Designing a minibinder against a Bacillales ATPase

Our target is an ATPase from Bacillales, or possibly one domain of it. Its sequence is: MVDVFTEITINCPREQVSEYAANPDKAPEWYVNINSAEWQTPKPLQVGSKIAFKANFLGRQLAYVYEVTEFSPGHKLVMRTANGPFPMETTYTWDSGGSSRTTRMTLRNKGNPAGFSMIFSPFMSLMMKRANQKDLNKVKLIMETRL

The site combines a largely hydrophobic helical stretch with neighbouring strands and loops. Facing it is a helical minibinder of 87 residues, which starts as: ESVKKVLLKALKKALEALKQHNSKRTFKQAANILIFVADFFDMDDDDDDDDDDVTKFLKKRFKKLFGKKDGDSLMETIEKIIARLEQ

Folding the sequences together gives this model.
Amino acid sequence: MVDVFTEITINCPREQVSEYAANPDKAPEWYVNINSAEWQTPKPLQVGSKIAFKANFLGRQLAYVYEVTEFSPGHKLVMRTANGPFPMETTYTWDSGGSSRTTRMTLRNKGNPAGFSMIFSPFMSLMMKRANQKDLNKVKLIMETRL
Amino acid sequence: ESVKKVLLKALKKALEALKQHNSKRTFKQAANILIFVADFFDMDDDDDDDDDDVTKFLKKRFKKLFGKKDGDSLMETIEKIIARLEQ
């Protein structure tokens, strides 16, 4: 079982943070390993939307296709993918950070590696936690300096 | 360091599993997960603070996993990574 949860408080109103972070076209700005997002379904974002997130790794292009399974604008976005070594589900939430000018943003990645992949679950969990913390720090930096 | 210790433990378990279950399916699963594991080192490569000699060695060894490789080549790669991490 991989279940990685990260959170951050952002000094920016919830609607602005969620509008930015839920927009797949903005993913390359804050995900350190994503070069582009390609919509495989028409805009706007809704349940059933499919987006290919592309990364380059050691001279190879990798693509992860995510499908939106739940979307509550301003509050929650759930996506899942079957690409990679095992299926993953990614959940974002946005809540008040204690005032109308602050946001609590969370990011949860869950997966159920099987067979040989289970051996690496502790390492993947550790590295995902570190990567996701960097990603959320980037959203914070971007939202807090655009003003 | 805990990142090195966690990875070393996983690699030793992976090597044992490959010695016991050396099949084409197990080889493919191992190669896929190791390429995925190496992706985390490439994310650190965008940060100058993470470009030490061990990281460069690991990236070069993981890069050799792309393409078709037999089980013996995979096990040899894992063994070399383990030896380096134990220094």

All structures and binding effects here come from computation, and none is measured in a laboratory. We compare each mutant with the reference, the best design so far, and substitutions always belong to the binder.

We begin with L7H/G67N. L7, in the binder's first helix, rests against target F123, while G67, in a loop, grazes target R60. Modeling suggests that the binder loses much of its affinity. No reliable bound arrangement emerges. A polar histidine may suit this aromatic surface poorly, though losing a flexible glycine could also matter.

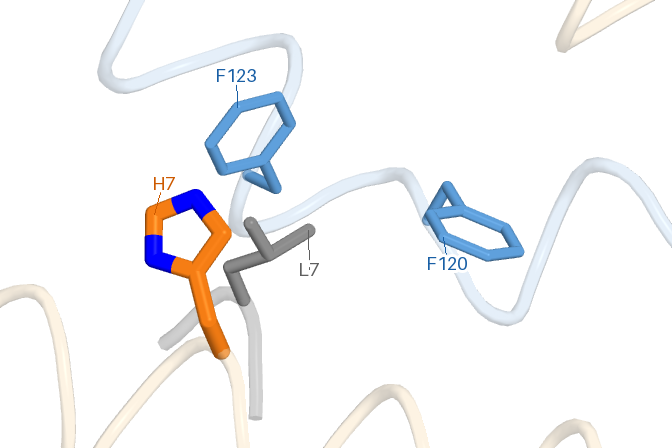
L7H, overlaid on the reference pose near target F120 and F123, with the old side chain gray, the new one orange and target residues blue. These views use one predicted model apiece and draw its polar contacts as dashes; the text goes by what most predictions agree on, which may be fewer bonds.

L7W changes only the leucine that meets target F123. This mutant is predicted to fall far short of the reference. It cannot be placed with confidence, so we can only infer that tryptophan, although hydrophobic, is too bulky here.

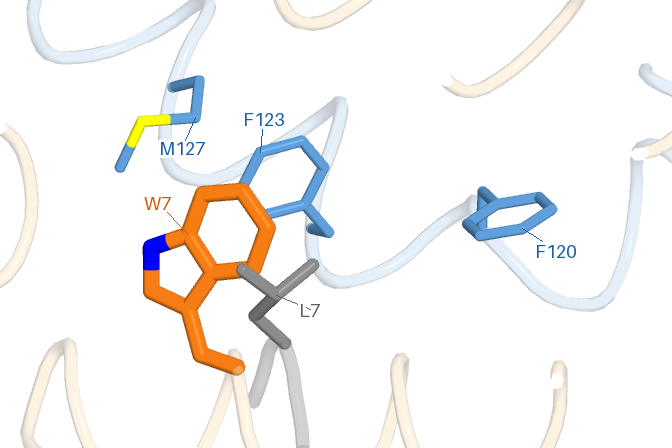
L7W with target F120, F123 and M127.

Q29E/I35F/D39M/M43Q alters the second helix. Q29 touches target F116, I35 skims target F57, D39 lies against that same ring, and M43 meets target N33 and A131. Predicted affinity improves, and this becomes the reference. F35 now contacts target F57, R60 and L62, M39 contacts target F57 and Y64, and Q43 hydrogen-bonds to target N33, while E29 only brushes target F116. Binder D46 gains a salt bridge to target K134, though binder F36 and F66 lose target M128 and F57, respectively. Better nonpolar coverage of the strands and the new polar bonds may both help, but no one substitution can take the credit.

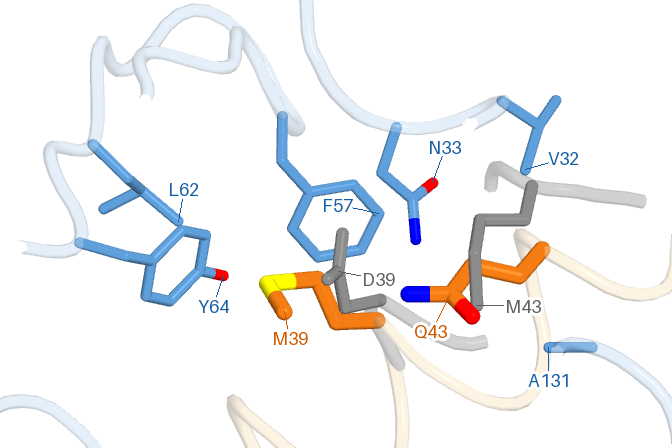
M43Q and D39M with target N33, F57, L62, Y64 and A131.

Consider L11A/A30D/V37I/F40Y. L11 touches target F120, A30 target F116, V37 target F120 and F123, and F40 target M124, M127 and M128. With these substitutions in place, the binder is expected to bind far worse. There is no dependable pose to inspect. A cavity at position 11 and a buried charge at position 30 are among the possible causes.

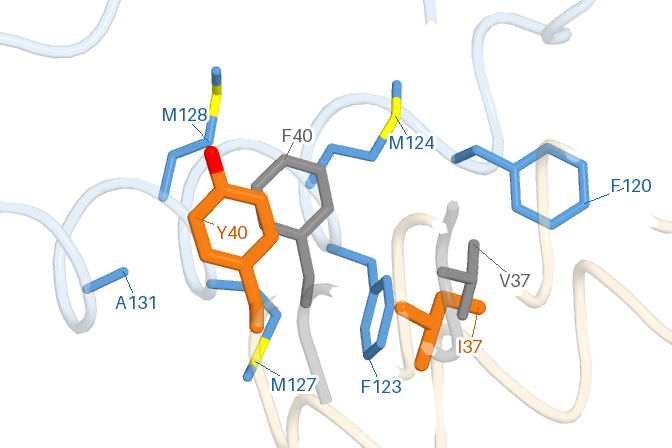
F40Y and V37I with target F120, F123, M124, M127 and M128.

F36P replaces a second-helix ring lying against target G84 and P85. In the model, it appears to compromise binding severely. P36 keeps only target P85, and binder Q43 loses its packing against target N33, although binder E29 settles against target F116. Proline lacks the backbone hydrogen a helix needs, so it probably disturbs the helix as well as shrinking the contact.

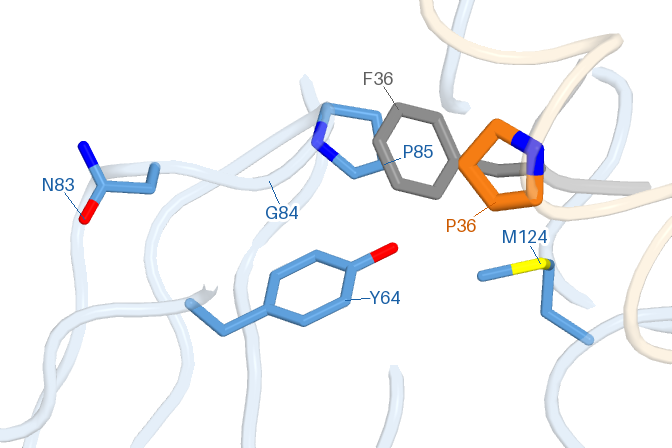
F36P with target Y64, G84, P85 and M124.

V37L lengthens a side chain that touches target F120 and F123. For binding, the change is predicted to be detrimental. L37 keeps both partners and adds target M124. Reaching further need not mean fitting better, and leucine may crowd a space that valine already fills.

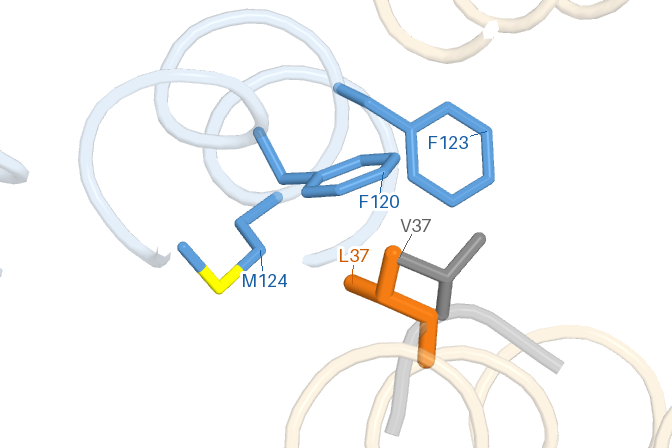
V37L with target F120, F123 and M124.

In A38E/M39A, both original residues contact target F57, and M39 also reaches target Y64. Modeling suggests a large loss of affinity, and it yields no trustworthy complex. Putting a charge beside the target's ring while removing methionine's nonpolar surface could undermine this patch.

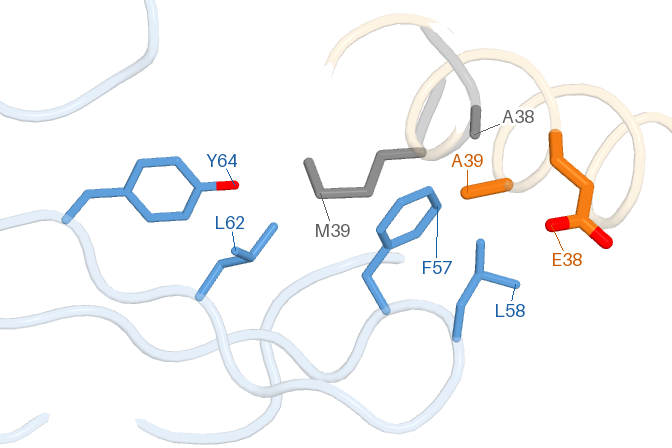
M39A and A38E with target F57, L58, L62 and Y64.

I33V trims one carbon from a second-helix residue surrounded by target P85, F116, S117, F120 and M124. The mutant is predicted to outperform the reference, and we carry it forward. V33 retains target F116, S117 and F120 but releases the others, and the salt bridge from binder D46 to target K134 disappears. Lost contacts do not explain a gain; perhaps the smaller residue lets the helix seat with less strain.

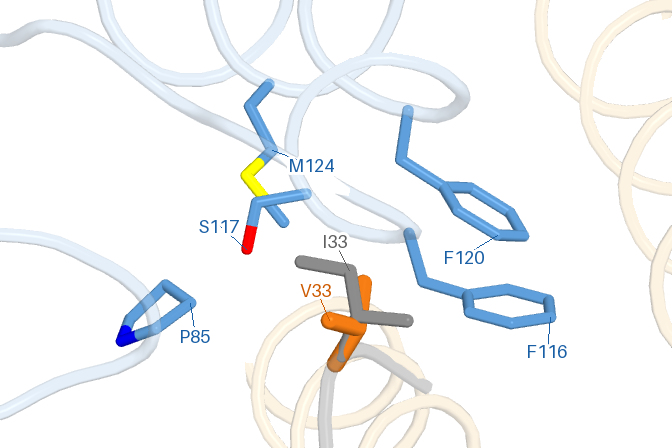
I33V with target P85, F116, S117, F120 and M124.

F40H/F66Y makes two rings more polar. F40 contacts target F123, M124, M127 and M128, while F66, in the third helix, touches target L58 and has a backbone hydrogen bond with target R60. Computed affinity declines. H40 holds only target M127, and Y66 lies against target R60 and hydrogen-bonds to it. Elsewhere, the binder's D46 salt bridge returns, but its A17 and T26 leave target F116. Poorer coverage of the target's methionines may outweigh the polar gains.

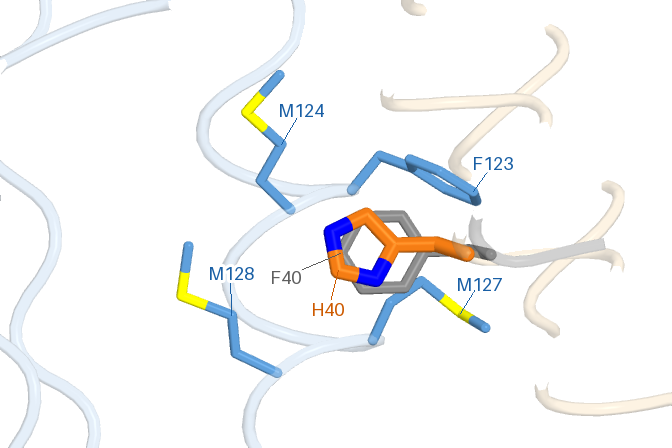
F40H with target F123, M124, M127 and M128.

V3M/A30L enlarges a residue in each of the first two helices. V3 touches target F123, L126 and M127, and A30 touches target F116. With this pair in place, the binder is expected to bind better, so it becomes the reference. M3 contacts target F123 and M127, and L30 spans target F116 and F120, while binder L18 loses target F116. Leucine may fill space between the two rings, though we cannot separate its effect from methionine's.

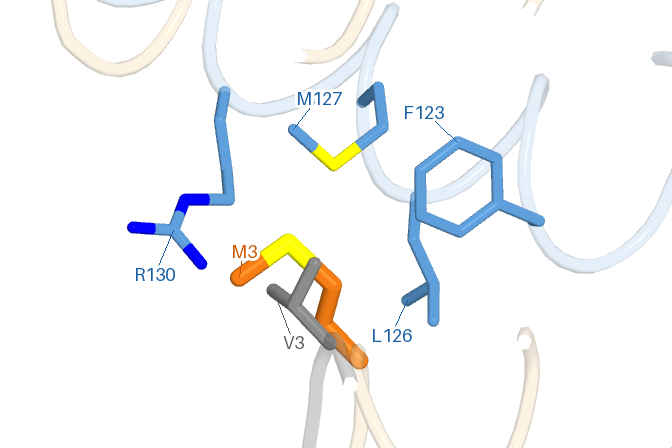
V3M with target F123, L126, M127 and R130.

L11W enlarges a first-helix residue resting on target F120. It appears to weaken predicted binding sharply. W11 still touches that ring, but binder L7 and V37 lose it, and contacts shift along the second helix. Tryptophan probably pushes its neighbours away from a partner they shared.

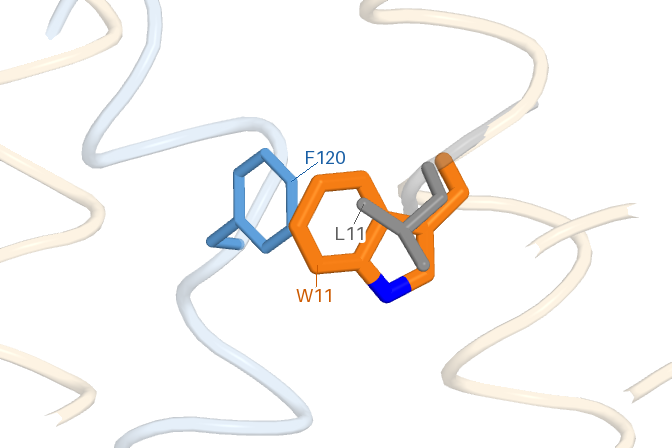
L11W with target F120.

Next door, A10V changes an alanine set against target I119 and F120. For binding, this is computed to be strongly detrimental. V10 has the same partners, yet binder L7 loses target F120, F36 loses target G84, and F40 loses target M124. The branched side chain may act as a wedge where alanine allows a close approach.

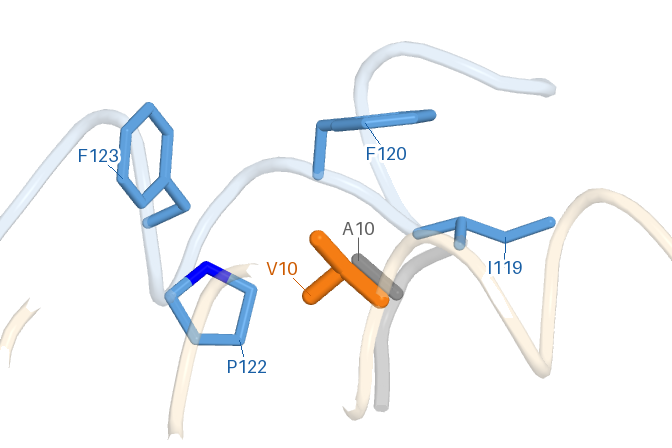
A10V with target I119, F120, P122 and F123.

E29I replaces a glutamate that, in the current reference, lies against target F116. Modeling suggests that affinity drops steeply, leaving the bound position uncertain. The contacts offer no explanation, but a hydrophobic neighbour evidently does not guarantee that isoleucine will suit.

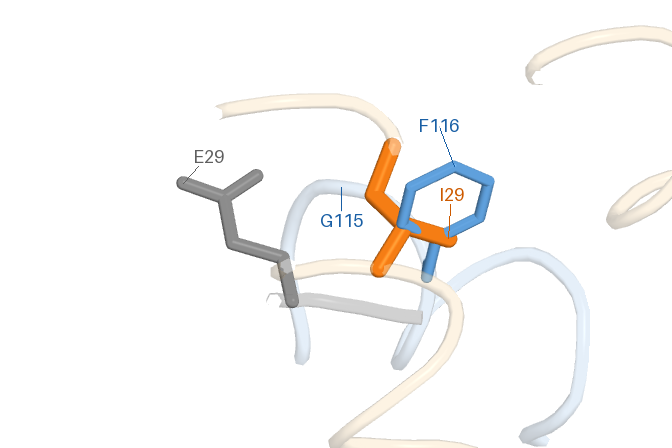
E29I, overlaid on the reference pose near target G115 and F116.

Now take L7I/M39E. L7 contacts target F120 and F123, and M39 contacts target F57. The pair is predicted to underperform the reference by a wide margin. Both new residues keep those partners, and E39 adds a hydrogen bond to target Y64, so the contacts alone do not account for it. Partly burying a charge may be costly, as may isoleucine's different branching.

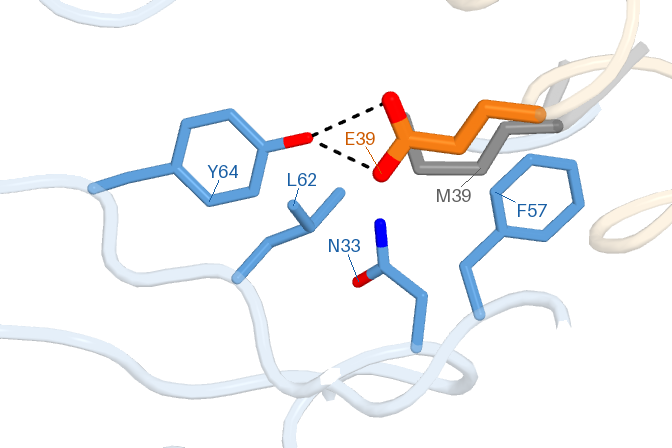
M39E with target N33, F57, L62 and Y64.

V33M changes the valine that meets target F116, S117 and F120. Predicted affinity falls below that of the reference. M33 keeps these contacts and reaches target M124, as isoleucine did. Both larger residues fare worse than valine, which suggests limited room.

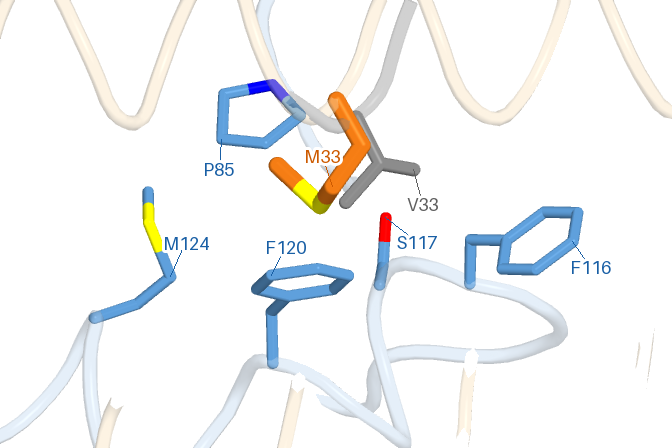
V33M with target P85, F116, S117, F120 and M124.

V33D/F40Y alters that same valine and the phenylalanine covering target M124, M127 and M128. With both in place, the modelled binder binds far worse. D33 hydrogen-bonds to the side chain and backbone of target S117 and touches target F120 and M124, but leaves target F116. Y40 retains only target M127, and binder L7, A14 and L30 lose contacts with the target's rings. The hydrogen bonds probably cannot repay burying a charge and loosening the packing.

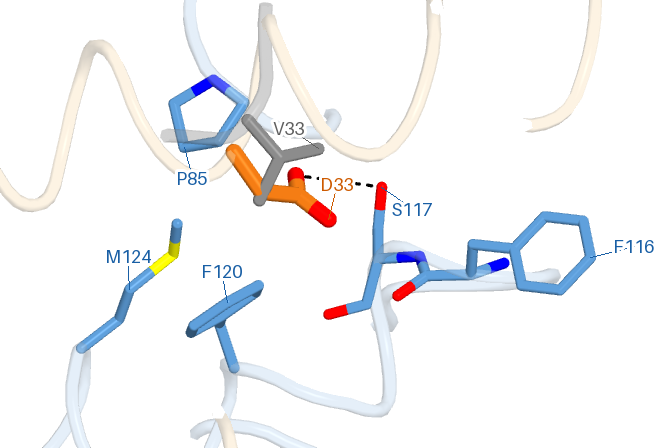
V33D with target P85, F116, S117, F120 and M124.

E29A/F40L shrinks the glutamate beside target F116 and the ring over the target's three methionines. In the calculation, this appears to compromise binding heavily. A29 scarcely reaches target F116 and L40 touches only target M127, although binder D47 gains a salt bridge to target K134. Lost reach at either position could be responsible.

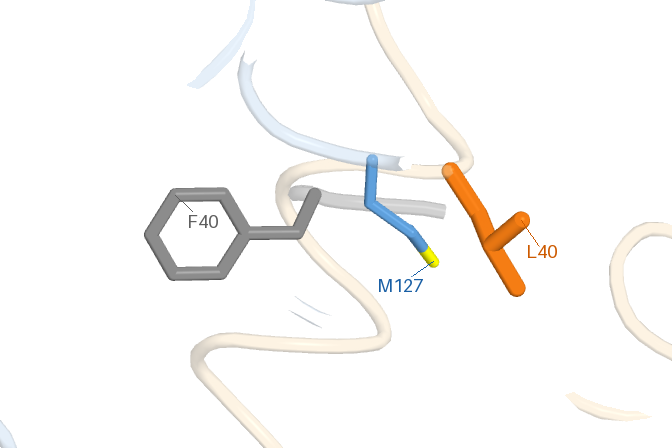
F40L near target M127, with the reference binder overlaid on the mutant's pose.

In L34K/D44E, both in the second helix, L34 rests on target F120 and D44 makes only glancing contact with target K134. For binding, the pair is predicted to be highly detrimental, and no convincing complex forms. Lysine's charge beside an aromatic patch seems a likelier cause than the conservative exchange of acids, but neither is tested alone.

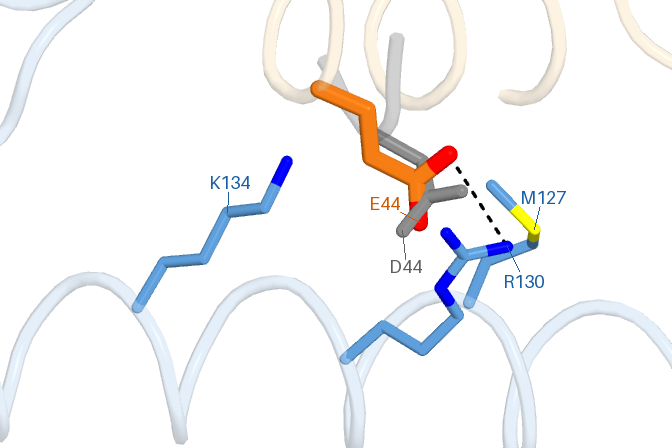
D44E with target M127, R130 and K134.

F40M/D51E changes the ring against target M124, M127 and M128, together with a loop residue that has no persistent target contact. Modeling suggests that the binder gains affinity, and we keep both substitutions. M40 retains all three methionines, while E51 still has no stable partner on the target. Binder Q43 regains its hydrogen bond to target N33, and binder D46 its salt bridge to target K134. A long, flexible methionine may conform to the patch better than a rigid ring, though E51 could help indirectly.

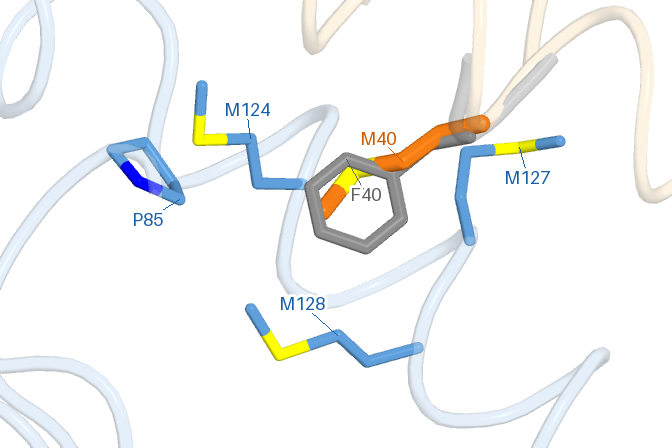
F40M with target P85, M124, M127 and M128.

This mutant is the best design overall. It carries V3M/Q29E/A30L/I33V/I35F/D39M/F40M/M43Q/D51E, has a confidently modelled interface, and is predicted to bind far better than the starting design. Its sequence is: ESMKKVLLKALKKALEALKQHNSKRTFKELANVLFFVAMMFDQDDDDDDDEDDVTKFLKKRFKKLFGKKDGDSLMETIEKIIARLEQ

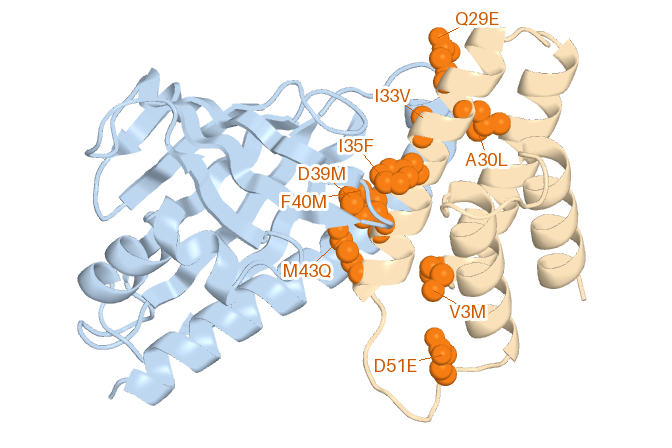
The final complex, with the target pale blue, the binder pale orange and side chains that differ from the start as orange spheres.

So what does this target want? The predictions favor closely fitted nonpolar side chains around target F116, F120 and F123. On the binder, that means leucine at 7 and 11, alanine at 10, and valine at 33 and 37, each supported by a single-substitution comparison. Leucine at 30 and 34 and methionine at 3 also appear suitable, though that evidence comes from combined changes. Position 29 is an exception, where glutamate is strongly favored over isoleucine.

Again judging from combined changes, the predictions favor an aromatic residue at binder position 35 and methionine at 39 against target F57 and L62, and methionine at 40 across target M124, M127 and M128. Binder F36 is worth keeping against target G84 and P85. Polar bonds sit at the edge, where binder Q43 meets target N33 and binder D44 and D46 meet target K134.

The predictions argue against proline within the second helix, extra bulk at snug positions, and new charges facing the hydrophobic patches. An added contact or hydrogen bond is no assurance of better predicted binding, because the side chain must also fit among its neighbours.